# Side-chain swaps in a nanobody against an LprI family lysozyme inhibitor

A surface that mixes aspartates with exposed hydrophobic residues poses a double problem: a binder must cover the nonpolar groups without stripping the carboxylates of water and leaving them unpaired. The site considered here, spanning helices and loops of a lysozyme inhibitor LprI family protein from Pseudomonadota, is such a surface. Every structure and every verdict on binding below comes from prediction, not measurement.

Target sequence: MKSLVIAAVLTLATPLSYAASFDCQKASSSVEKAICSNPTLGKLDEALAENYRYMMASNIGDGARKDLRQTQRAWVAKRNKCADGACIEAAYRSRVDDVCDYPVISGIHPNCTSSDEIK

Starting nanobody: QVQLQESGGGLVQPGGSLRLSCAASGRIPGAVSMSWFRQAPGKEREFVAVALWRRDRTFYADSVQGRFTVSRDDAKNTVYLQMNSLKPEDTAVYYCAILLLDPDGPRLYYWGQGTQVTVSS

Structure prediction before any mutation:
Amino acid sequence: MKSLVIAAVLTLATPLSYAASFDCQKASSSVEKAICSNPTLGKLDEALAENYRYMMASNIGDGARKDLRQTQRAWVAKRNKCADGACIEAAYRSRVDDVCDYPVISGIHPNCTSSDEIK
Amino acid sequence: QVQLQESGGGLVQPGGSLRLSCAASGRIPGAVSMSWFRQAPGKEREFVAVALWRRDRTFYADSVQGRFTVSRDDAKNTVYLQMNSLKPEDTAVYYCAILLLDPDGPRLYYWGQGTQVTVSS
Repeated sequence: MKSLVIAAVLTLATPLSYAASFDCQKASSSVEKAICSNPTLGKLDEALAENYRYMMASNIGDGARKDLRQTQRAWVAKRNKCADGACIEAAYRSRVDDVCDYPVISGIHPNCTSSDEIK
Repeated sequence: QVQLQESGGGLVQPGGSLRLSCAASGRIPGAVSMSWFRQAPGKEREFVAVALWRRDRTFYADSVQGRFTVSRDDAKNTVYLQMNSLKPEDTAVYYCAILLLDPDGPRLYYWGQGTQVTVSS
């Protein structure tokens, strides 16, 4: 009896854009799919998530944490209304740059990523 | 280096008003926020107000919301704190601080020397 040889499909490993704020395998909206398919947008999402985490871990005070959380929710809603990738990119670059502008009450201010570092 | 100088403090009766000024000497080309803090005797320094310049947004501690207003005069490199309806618990040394984005380095904080505000009971 000759064994059936299943031909292995060589799948080209296309680099998937990683998004740090959501799972790209579960992306359902056109905006989320655009982020996941564009490496630059994925890097911007990662930078924003990291900058946000740095600020939330810093001593910025409860009022500033509340404002940062509320404005991030509003920003996500605004980003999700973008019609194209250029709108999404502009939204990310602005937020990456300004999310770290809160004062710290004590300690050293986090060294946040600038959007200019992302090509 | 940036140096900050607060002014406008003094003695005021409850219900009164004061306007504090914070003047920056030197260039502040990378300023991204300017804030007010205060410290009462025997207490830790606490946040009062901030102007977030790139988002054109002001943000206040709950204890001063509706009574204090931050404004700025970019031509004079000066930020103001208008304090209305002052209470004895507002008695403190008031400090301004500036957060700069250094193009070659990290964000830097500079602090003023402080100005005394006393609200007599």

Residues are numbered sequentially along each chain, not by an antibody scheme. All swaps are in the binder, and each mutant is built on the template, the best design so far, which is initially the starting nanobody.

## 1. S33H, L52Y and Y109W

In the binder, Ser33 of CDR1 hydrogen-bonds to the backbone of target Asp101, and Leu52 of CDR2 touches target Asp101 and Tyr102. Tyr109 of CDR3 rests on target Pro103 and Val104, hydrogen-bonding to the latter's backbone. Replacing all three is expected to reduce affinity sharply. No reliable pose emerges. Each new side chain is larger, so crowding is plausible, though no single swap can be blamed.

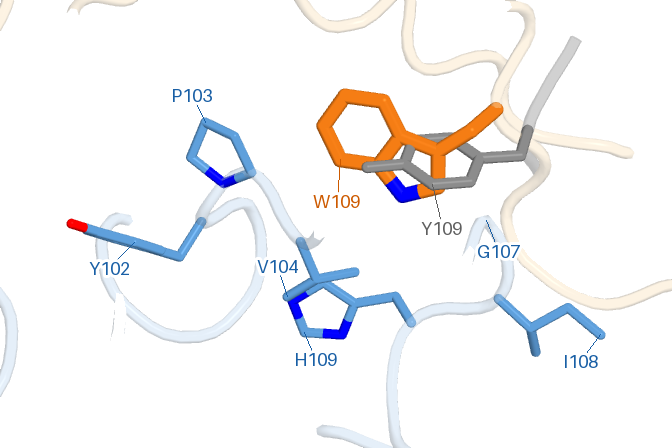
Y109W near target Tyr102, Pro103, Val104 and His109, with the old side chain gray, the new one orange and target residues blue. The close-ups each come from a single predicted structure, whose polar contacts are dashed; a bond that most other predictions lack is treated as absent in the text.

## 2. S33Y, L52V and R107K

Binder Ser33 and Leu52 change again, now with Arg107 of CDR3, which lies against target Cys100 and His109 and forms a salt bridge with Asp101. This mutant is expected to hurt binding badly, and it cannot be placed with confidence. Lysine keeps the charge, so the cause may be shape, such as a ring replacing the small serine.

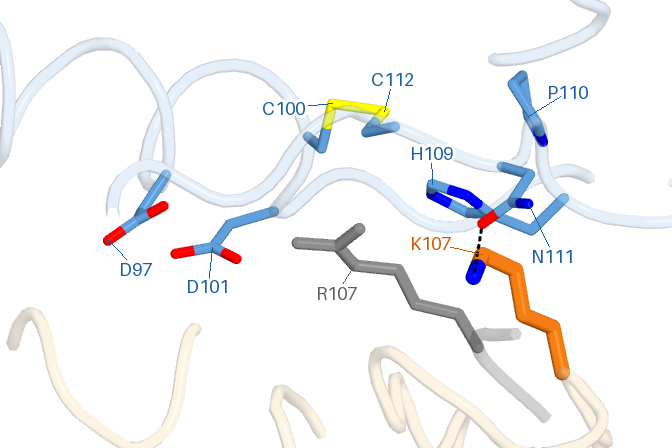
R107K beside target Asp97, Cys100, Asp101 and His109.

## 3. S35Y, R57K and Y109L

Binder Ser35 in CDR1 touches target Pro103, Arg57 in CDR2 pairs with target Asp67, and binder Tyr109 covers target Pro103 and Val104. The swaps are expected to reduce affinity greatly. The new contacts are uncertain, but tyrosine may crowd the proline, and leucine lacks a hydroxyl for hydrogen bonding.

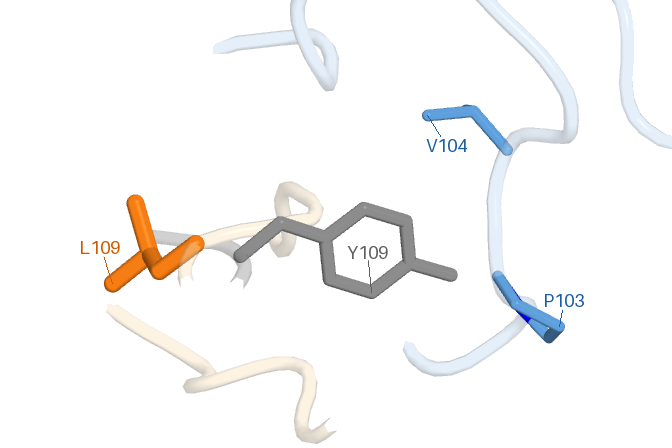
Y109L, laid onto the template's pose, with target Pro103 and Val104.

## 4. S35R, R55Y and L99G

Besides binder Ser35 on target Pro103, this mutant alters Arg55 of CDR2, which touches target Asp98, and Leu99 of CDR3, which touches target Asp101 and His109. It is expected to hurt considerably. No dependable complex results; burying a charge beside proline and deleting a hydrophobic side chain could both be costly.

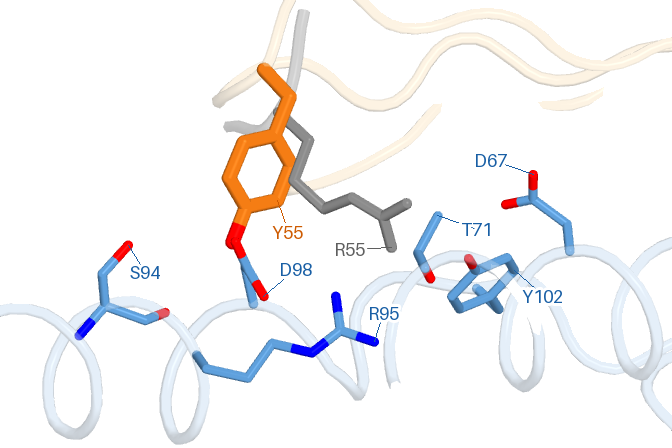
R55Y, superposed on the template's pose, near target Asp67, Arg95 and Asp98.

## 5. S33A, L101R and R107Y

Binder Ser33 and Arg107 both engage target Asp101, by a backbone hydrogen bond and a salt bridge respectively, while Leu101 of CDR3 has no lasting contact. Together the swaps are expected to enhance affinity greatly, and the mutant becomes the template.

Ala33 now sits against target Pro103. Arg101 takes over the salt bridge to target Asp101 and lies along target Asp97, hydrogen-bonding to its backbone. Tyr107 covers target Cys100, Asp101 and His109, with hydrogen bonds to Asp101 and the Cys100 backbone. In the binder framework, Arg45 reaches target Ile105 and Phe47 reaches target Ile60. A likely reason is that CDR3 keeps a positive charge near the aspartates while gaining an aromatic surface, although the credit belongs to the set.

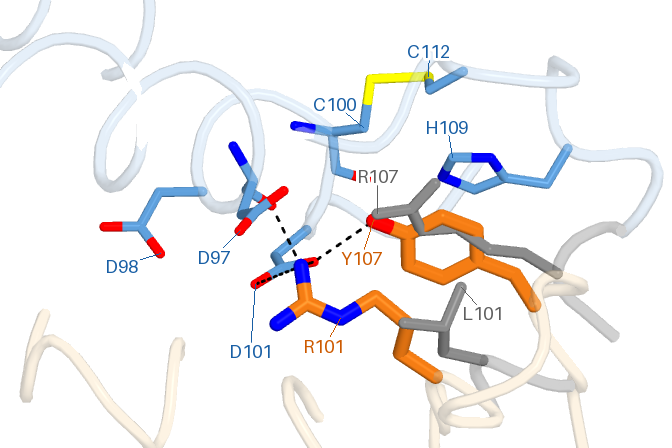
R107Y and L101R with target Asp97, Cys100, Asp101 and His109.

## 6. S35N, R54Y and F59P

Binder Ser35 meets target Pro103. In CDR2, Arg54 pairs with target Asp98 and Asp101, and Phe59 lies across target Gly63, Ala64, Asp67 and Tyr102. Changing the three is expected to reduce affinity steeply. The pose becomes uncertain, perhaps because a charge and a broad ring are lost together, and proline may also distort the backbone.

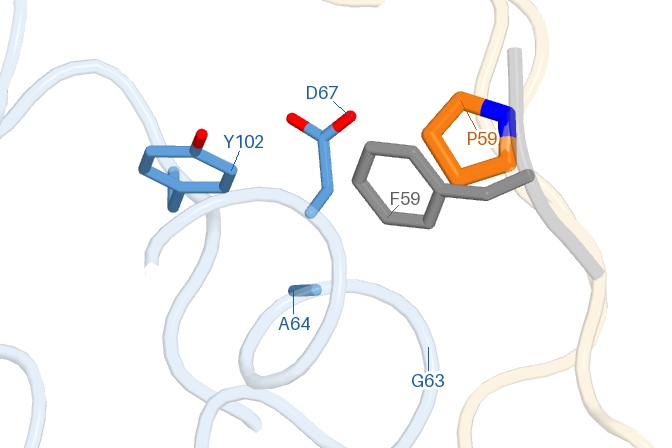
F59P, laid onto the template's pose, facing target Gly63, Ala64, Asp67 and Tyr102.

## 7. P106T

Pro106 in the binder's CDR3 makes no persistent contact. Threonine here is expected to help, and the swap is carried forward. Thr106 also stays clear of the target, but binder Tyr109 regains its hydrogen bond to the backbone of target Val104. Meanwhile binder Arg55 releases target Asp98, and binder Arg101 loses its bridge to target Asp101. Lifting proline's backbone constraint may let the loop settle better, though these mixed changes do not establish that.

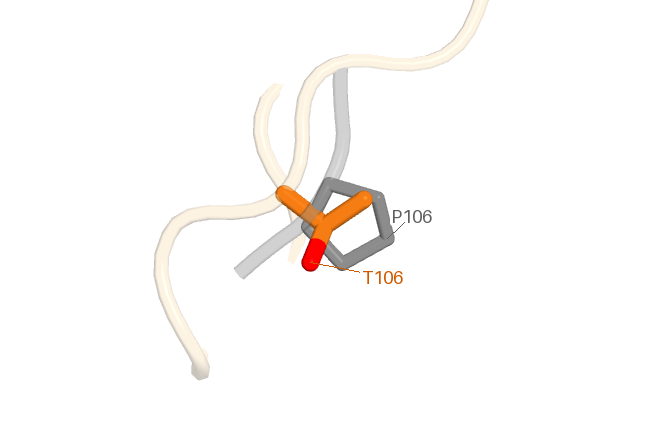
P106T, with no target residue near enough to draw.

## 8. L52H, R101H and Y107V

Binder Leu52 touches target Tyr102, binder Arg101 now pairs with target Asp97, and binder Tyr107 covers target Cys100, Asp101 and His109. The combination is expected to hurt severely and yields no trustworthy pose. Histidine, shorter than arginine and mostly neutral, probably cannot sustain the salt bridge, while valine offers less surface than tyrosine.

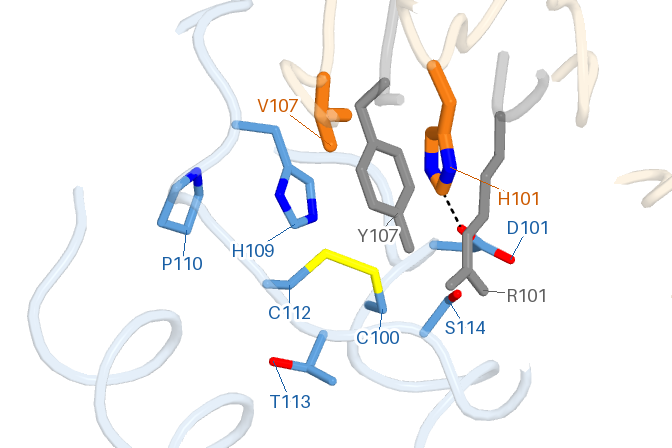
Y107V and R101H near target Cys100, Asp101, His109 and Ser114.

## 9. P29D

Pro29 in the binder's CDR1 has no regular partner on the target. Aspartate is expected to reduce affinity. It makes no lasting contact either, yet binder Arg45 loses its hydrogen bond to target Ile105, and binder Phe47 leaves target Ile60 and Pro103. An altered loop shape or repulsion from the acidic site might be responsible.

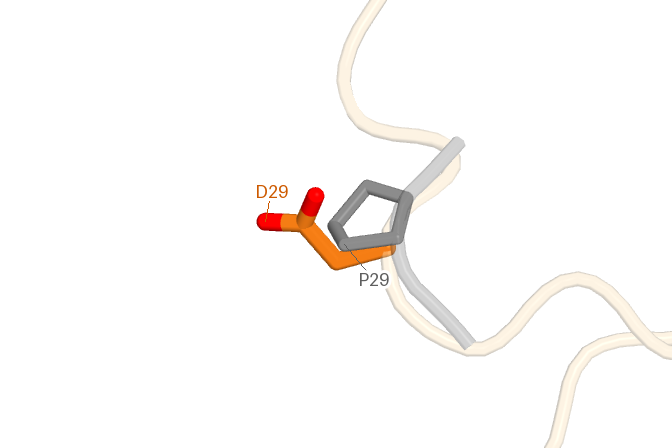
P29D, with no target residue within drawing range.

## 10. S35G, R54Y and F59R

In the template, binder Ser35 touches target Pro103, binder Arg54 bridges to target Asp101, and binder Phe59 covers target Gly63, Ala64 and Asp67. These swaps are expected to reduce affinity by a wide margin. Without a credible pose the cause is unclear, but an arginine introduced near target Asp67 does not appear to offset what is removed.

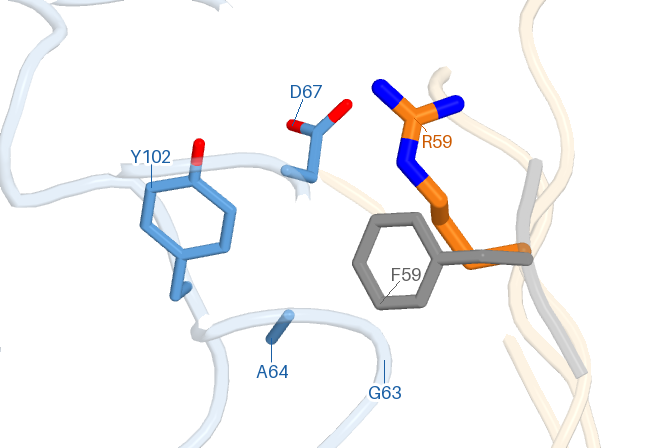
F59R, superposed on the template's pose, with target Gly63, Ala64, Asp67 and Tyr102.

## 11. A33S, R57K and Y109S

Binder Ala33 touches target Pro103, and binder Arg57 pairs with target Asp67. Binder Tyr109 rests on target Pro103 and Gly107 and bonds to the Val104 backbone. The mutant is expected to hurt binding.

The nanobody shifts: Ser33 bonds to the backbone of target Asp101, Lys57 turns to target Ser94 and Asp98, and Ser109 only grazes target Pro103 and Val104. Binder Arg45 and Phe47 lose contacts, and binder Glu44 approaches the like-charged target Asp62. Loss of the tyrosine ring may be what lets the binder slide.

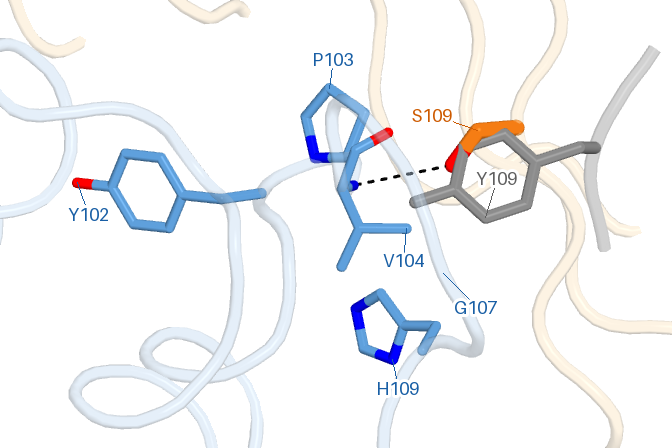
Y109S beside target Pro103, Val104 and Gly107.

## 12. A31I

Ala31 in the binder's CDR1 does not consistently touch the target. The swap is expected to reduce affinity. Ile31 finds no partner, while framework Phe47 loses target Ile60, Pro103 and Val104. Local contacts do not explain this distant effect.

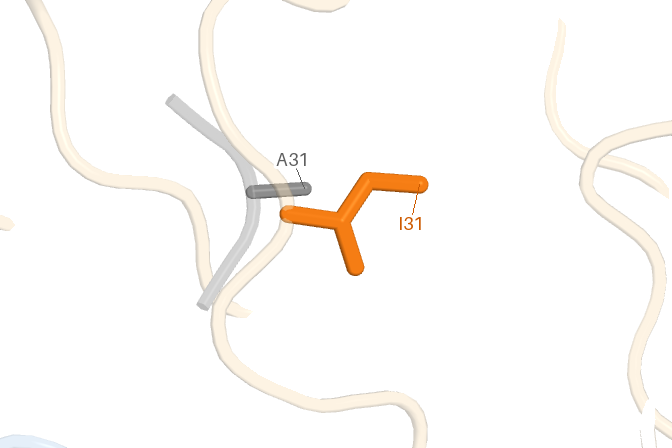
A31I, with no target residue close enough to show.

## 13. S35Y, R54F and Y107F

Binder Ser35 adjoins target Pro103, while binder Arg54 and Tyr107 hold target Asp101 by a salt bridge and a hydrogen bond. Exchanging them is expected to hurt greatly, and no pose is convincing. Neither phenylalanine can supply those polar bonds, so the carboxylate may be left unsatisfied, with bulk at position 35 another suspect.

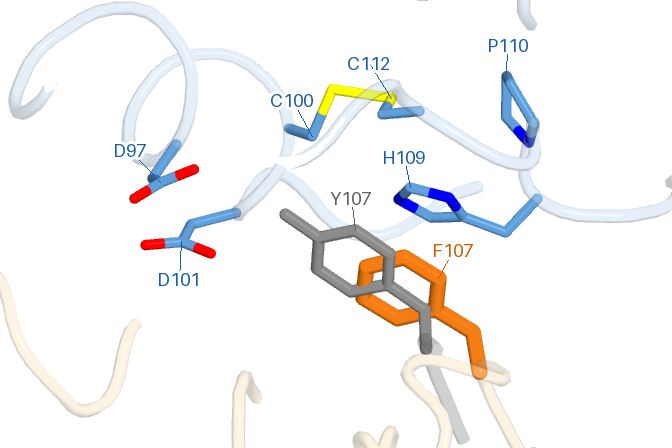
Y107F near target Cys100, Asp101 and His109.

## 14. A33L, R54H and Y107F

The same two partners of target Asp101 change, this time with binder Ala33, which touches target Pro103. This set is expected to reduce affinity markedly, leaving the binding geometry unresolved. Weaker pairing with the aspartate would fit both this mutant and the previous one, although leucine may also be too large for position 33.

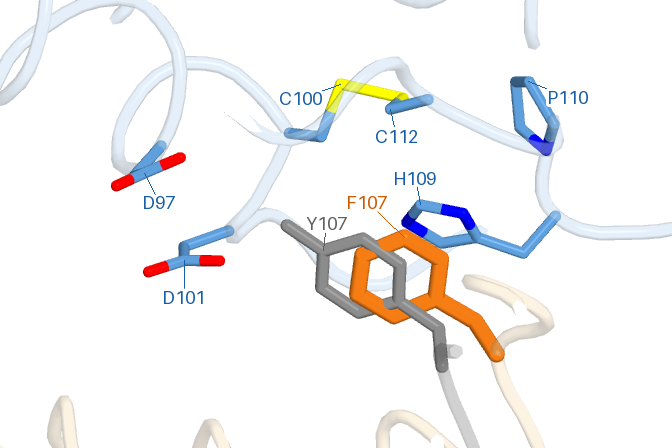
Y107F with target Asp97, Cys100, Asp101 and His109.

## 15. R57K, L100A and D104N

Binder Arg57 lies against target Asp67 in a salt bridge, whereas Leu100 and Asp104 of CDR3 have no stable contacts. The swaps are expected to enhance affinity, and all three enter the template.

Lys57 keeps the bridge, and binder Arg55 joins it at target Asp67, leaving the like-charged target Arg95. Ala100 stays off the target, and Asn104 just brushes target Ser114. Better charge pairing and the removal of a negative charge near an acidic surface may explain the gain, but no swap is tested alone.

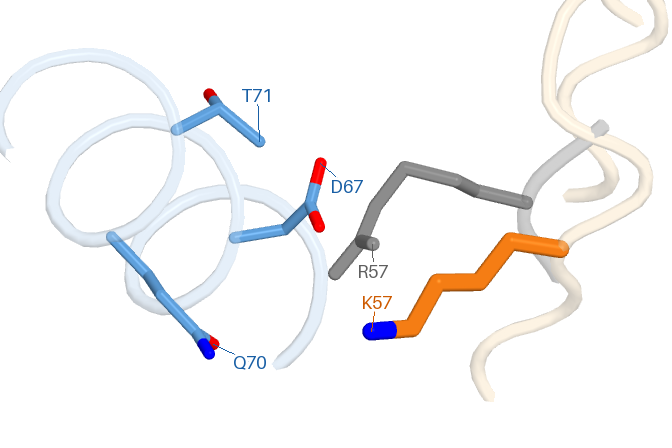
R57K beside target Asp67, Gln70 and Thr71.

## 16. L52D, K57R and F59D

Within CDR2, Leu52 touches target Tyr102, Lys57 pairs with target Asp67, and Phe59 covers target Gly63, Ala64 and Asp67. The change is expected to hurt. Arg57 preserves the bridge and Asp59 bonds to the backbone of target Ala64, but Asp52 hardly reaches the target. Binder Ser35 and Arg45 lose target Pro103 and Ile105, respectively. Carboxylates are probably poor substitutes for hydrophobic packing on an already acidic site.

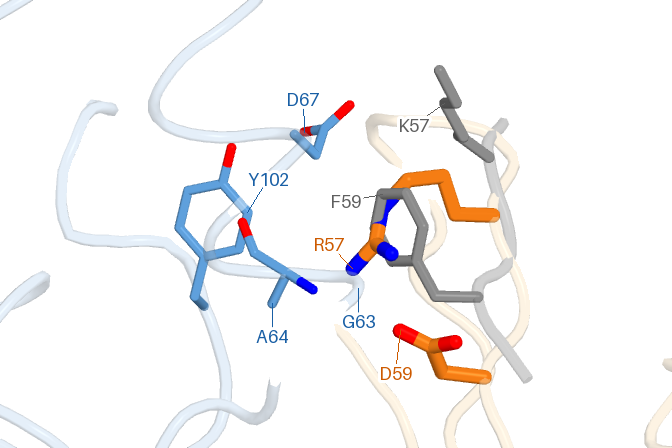
F59D and K57R facing target Gly63, Ala64, Asp67 and Tyr102.

## 17. A33S, T106P and Y109S

Binder Ala33 and Tyr109 both touch target Pro103, the tyrosine also bonding to target Val104, while binder Thr106 has no steady partner. This mutant is expected to reduce affinity. The pose moves, Ser33 bonds to the backbone of target Asp101, Pro106 remains out of contact, and Ser109 skims the surface. Binder Arg45, Phe47 and Leu99 lose contacts. The resemblance to mutant 11 points to the shared A33S and Y109S, without separating them.

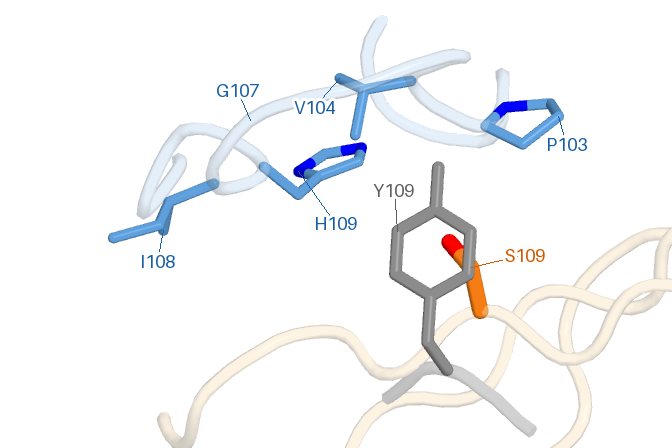
Y109S near target Pro103, Val104, Gly107 and His109.

## 18. Y107V

Binder Tyr107 covers target Cys100, Asp101 and His109 and hydrogen-bonds to Asp101. On its own, valine is expected to hurt binding, so the template stands. Val107 retains only target His109, and new contacts by binder Arg54 and Trp111 do not compensate. This isolated swap suggests that tyrosine's reach, its hydroxyl or both contribute.

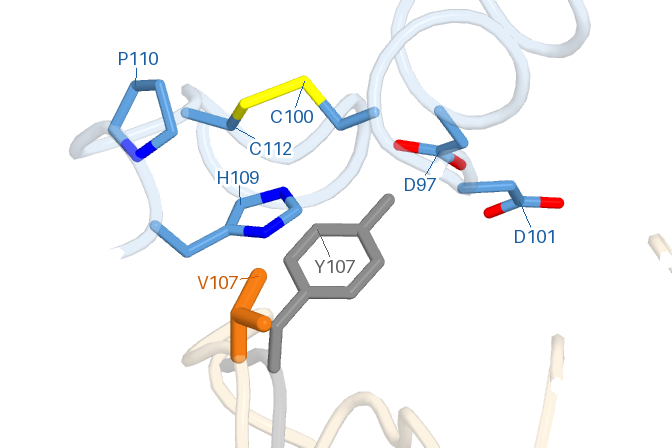
Y107V with target Cys100, Asp101 and His109.

## The resulting design and what the site favors

The best design is mutant 15, which carries S33A, R57K, L100A, L101R, D104N, P106T and R107Y and is predicted to bind far better than the starting nanobody.

Final sequence: QVQLQESGGGLVQPGGSLRLSCAASGRIPGAVAMSWFRQAPGKEREFVAVALWRRDKTFYADSVQGRFTVSRDDAKNTVYLQMNSLKPEDTAVYYCAILARDPNGTYLYYWGQGTQVTVSS

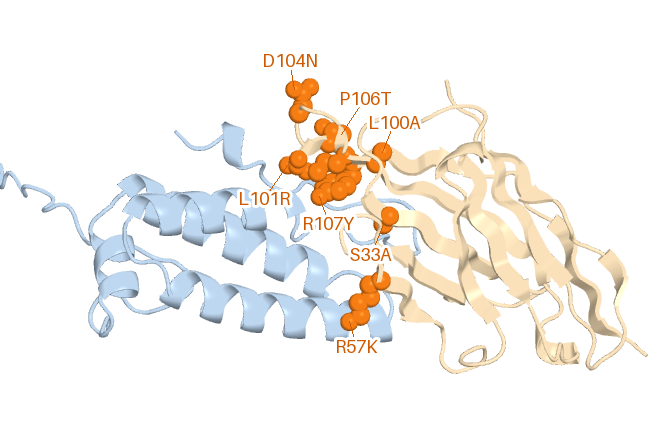
The whole final complex, with the target pale blue, the binder pale orange and side chains that differ from the start as orange spheres.

The predictions favor a close fit around the target loop from Pro103 to Ile105. The binder supplies small side chains at Ala33 and Ser35, hydrophobic ones at Phe37, Phe47, Val50 and Leu99, and hydrogen bonds to the target backbone from Arg45 and Tyr109. Binder Leu52 and Phe59 extend the nonpolar cover to target Tyr102 and the helix around Ala64.

At the aspartates, they favor cations and hydrogen-bond donors: binder Arg101 for target Asp97, binder Arg55 and Lys57 for target Asp67, and binder Tyr107 for target Asp101. Single swaps support tyrosine over valine at binder position 107 and threonine over proline at 106.

The predictions disfavor bulk at binder position 33, acids at 52 and 59, and the tested replacements of Ser35, Arg54 and Tyr109, although all of this rests on combined swaps, and Arg54 is not among the final contacts. P29D and A31I are also best avoided, since each is expected to reduce affinity from outside the interface.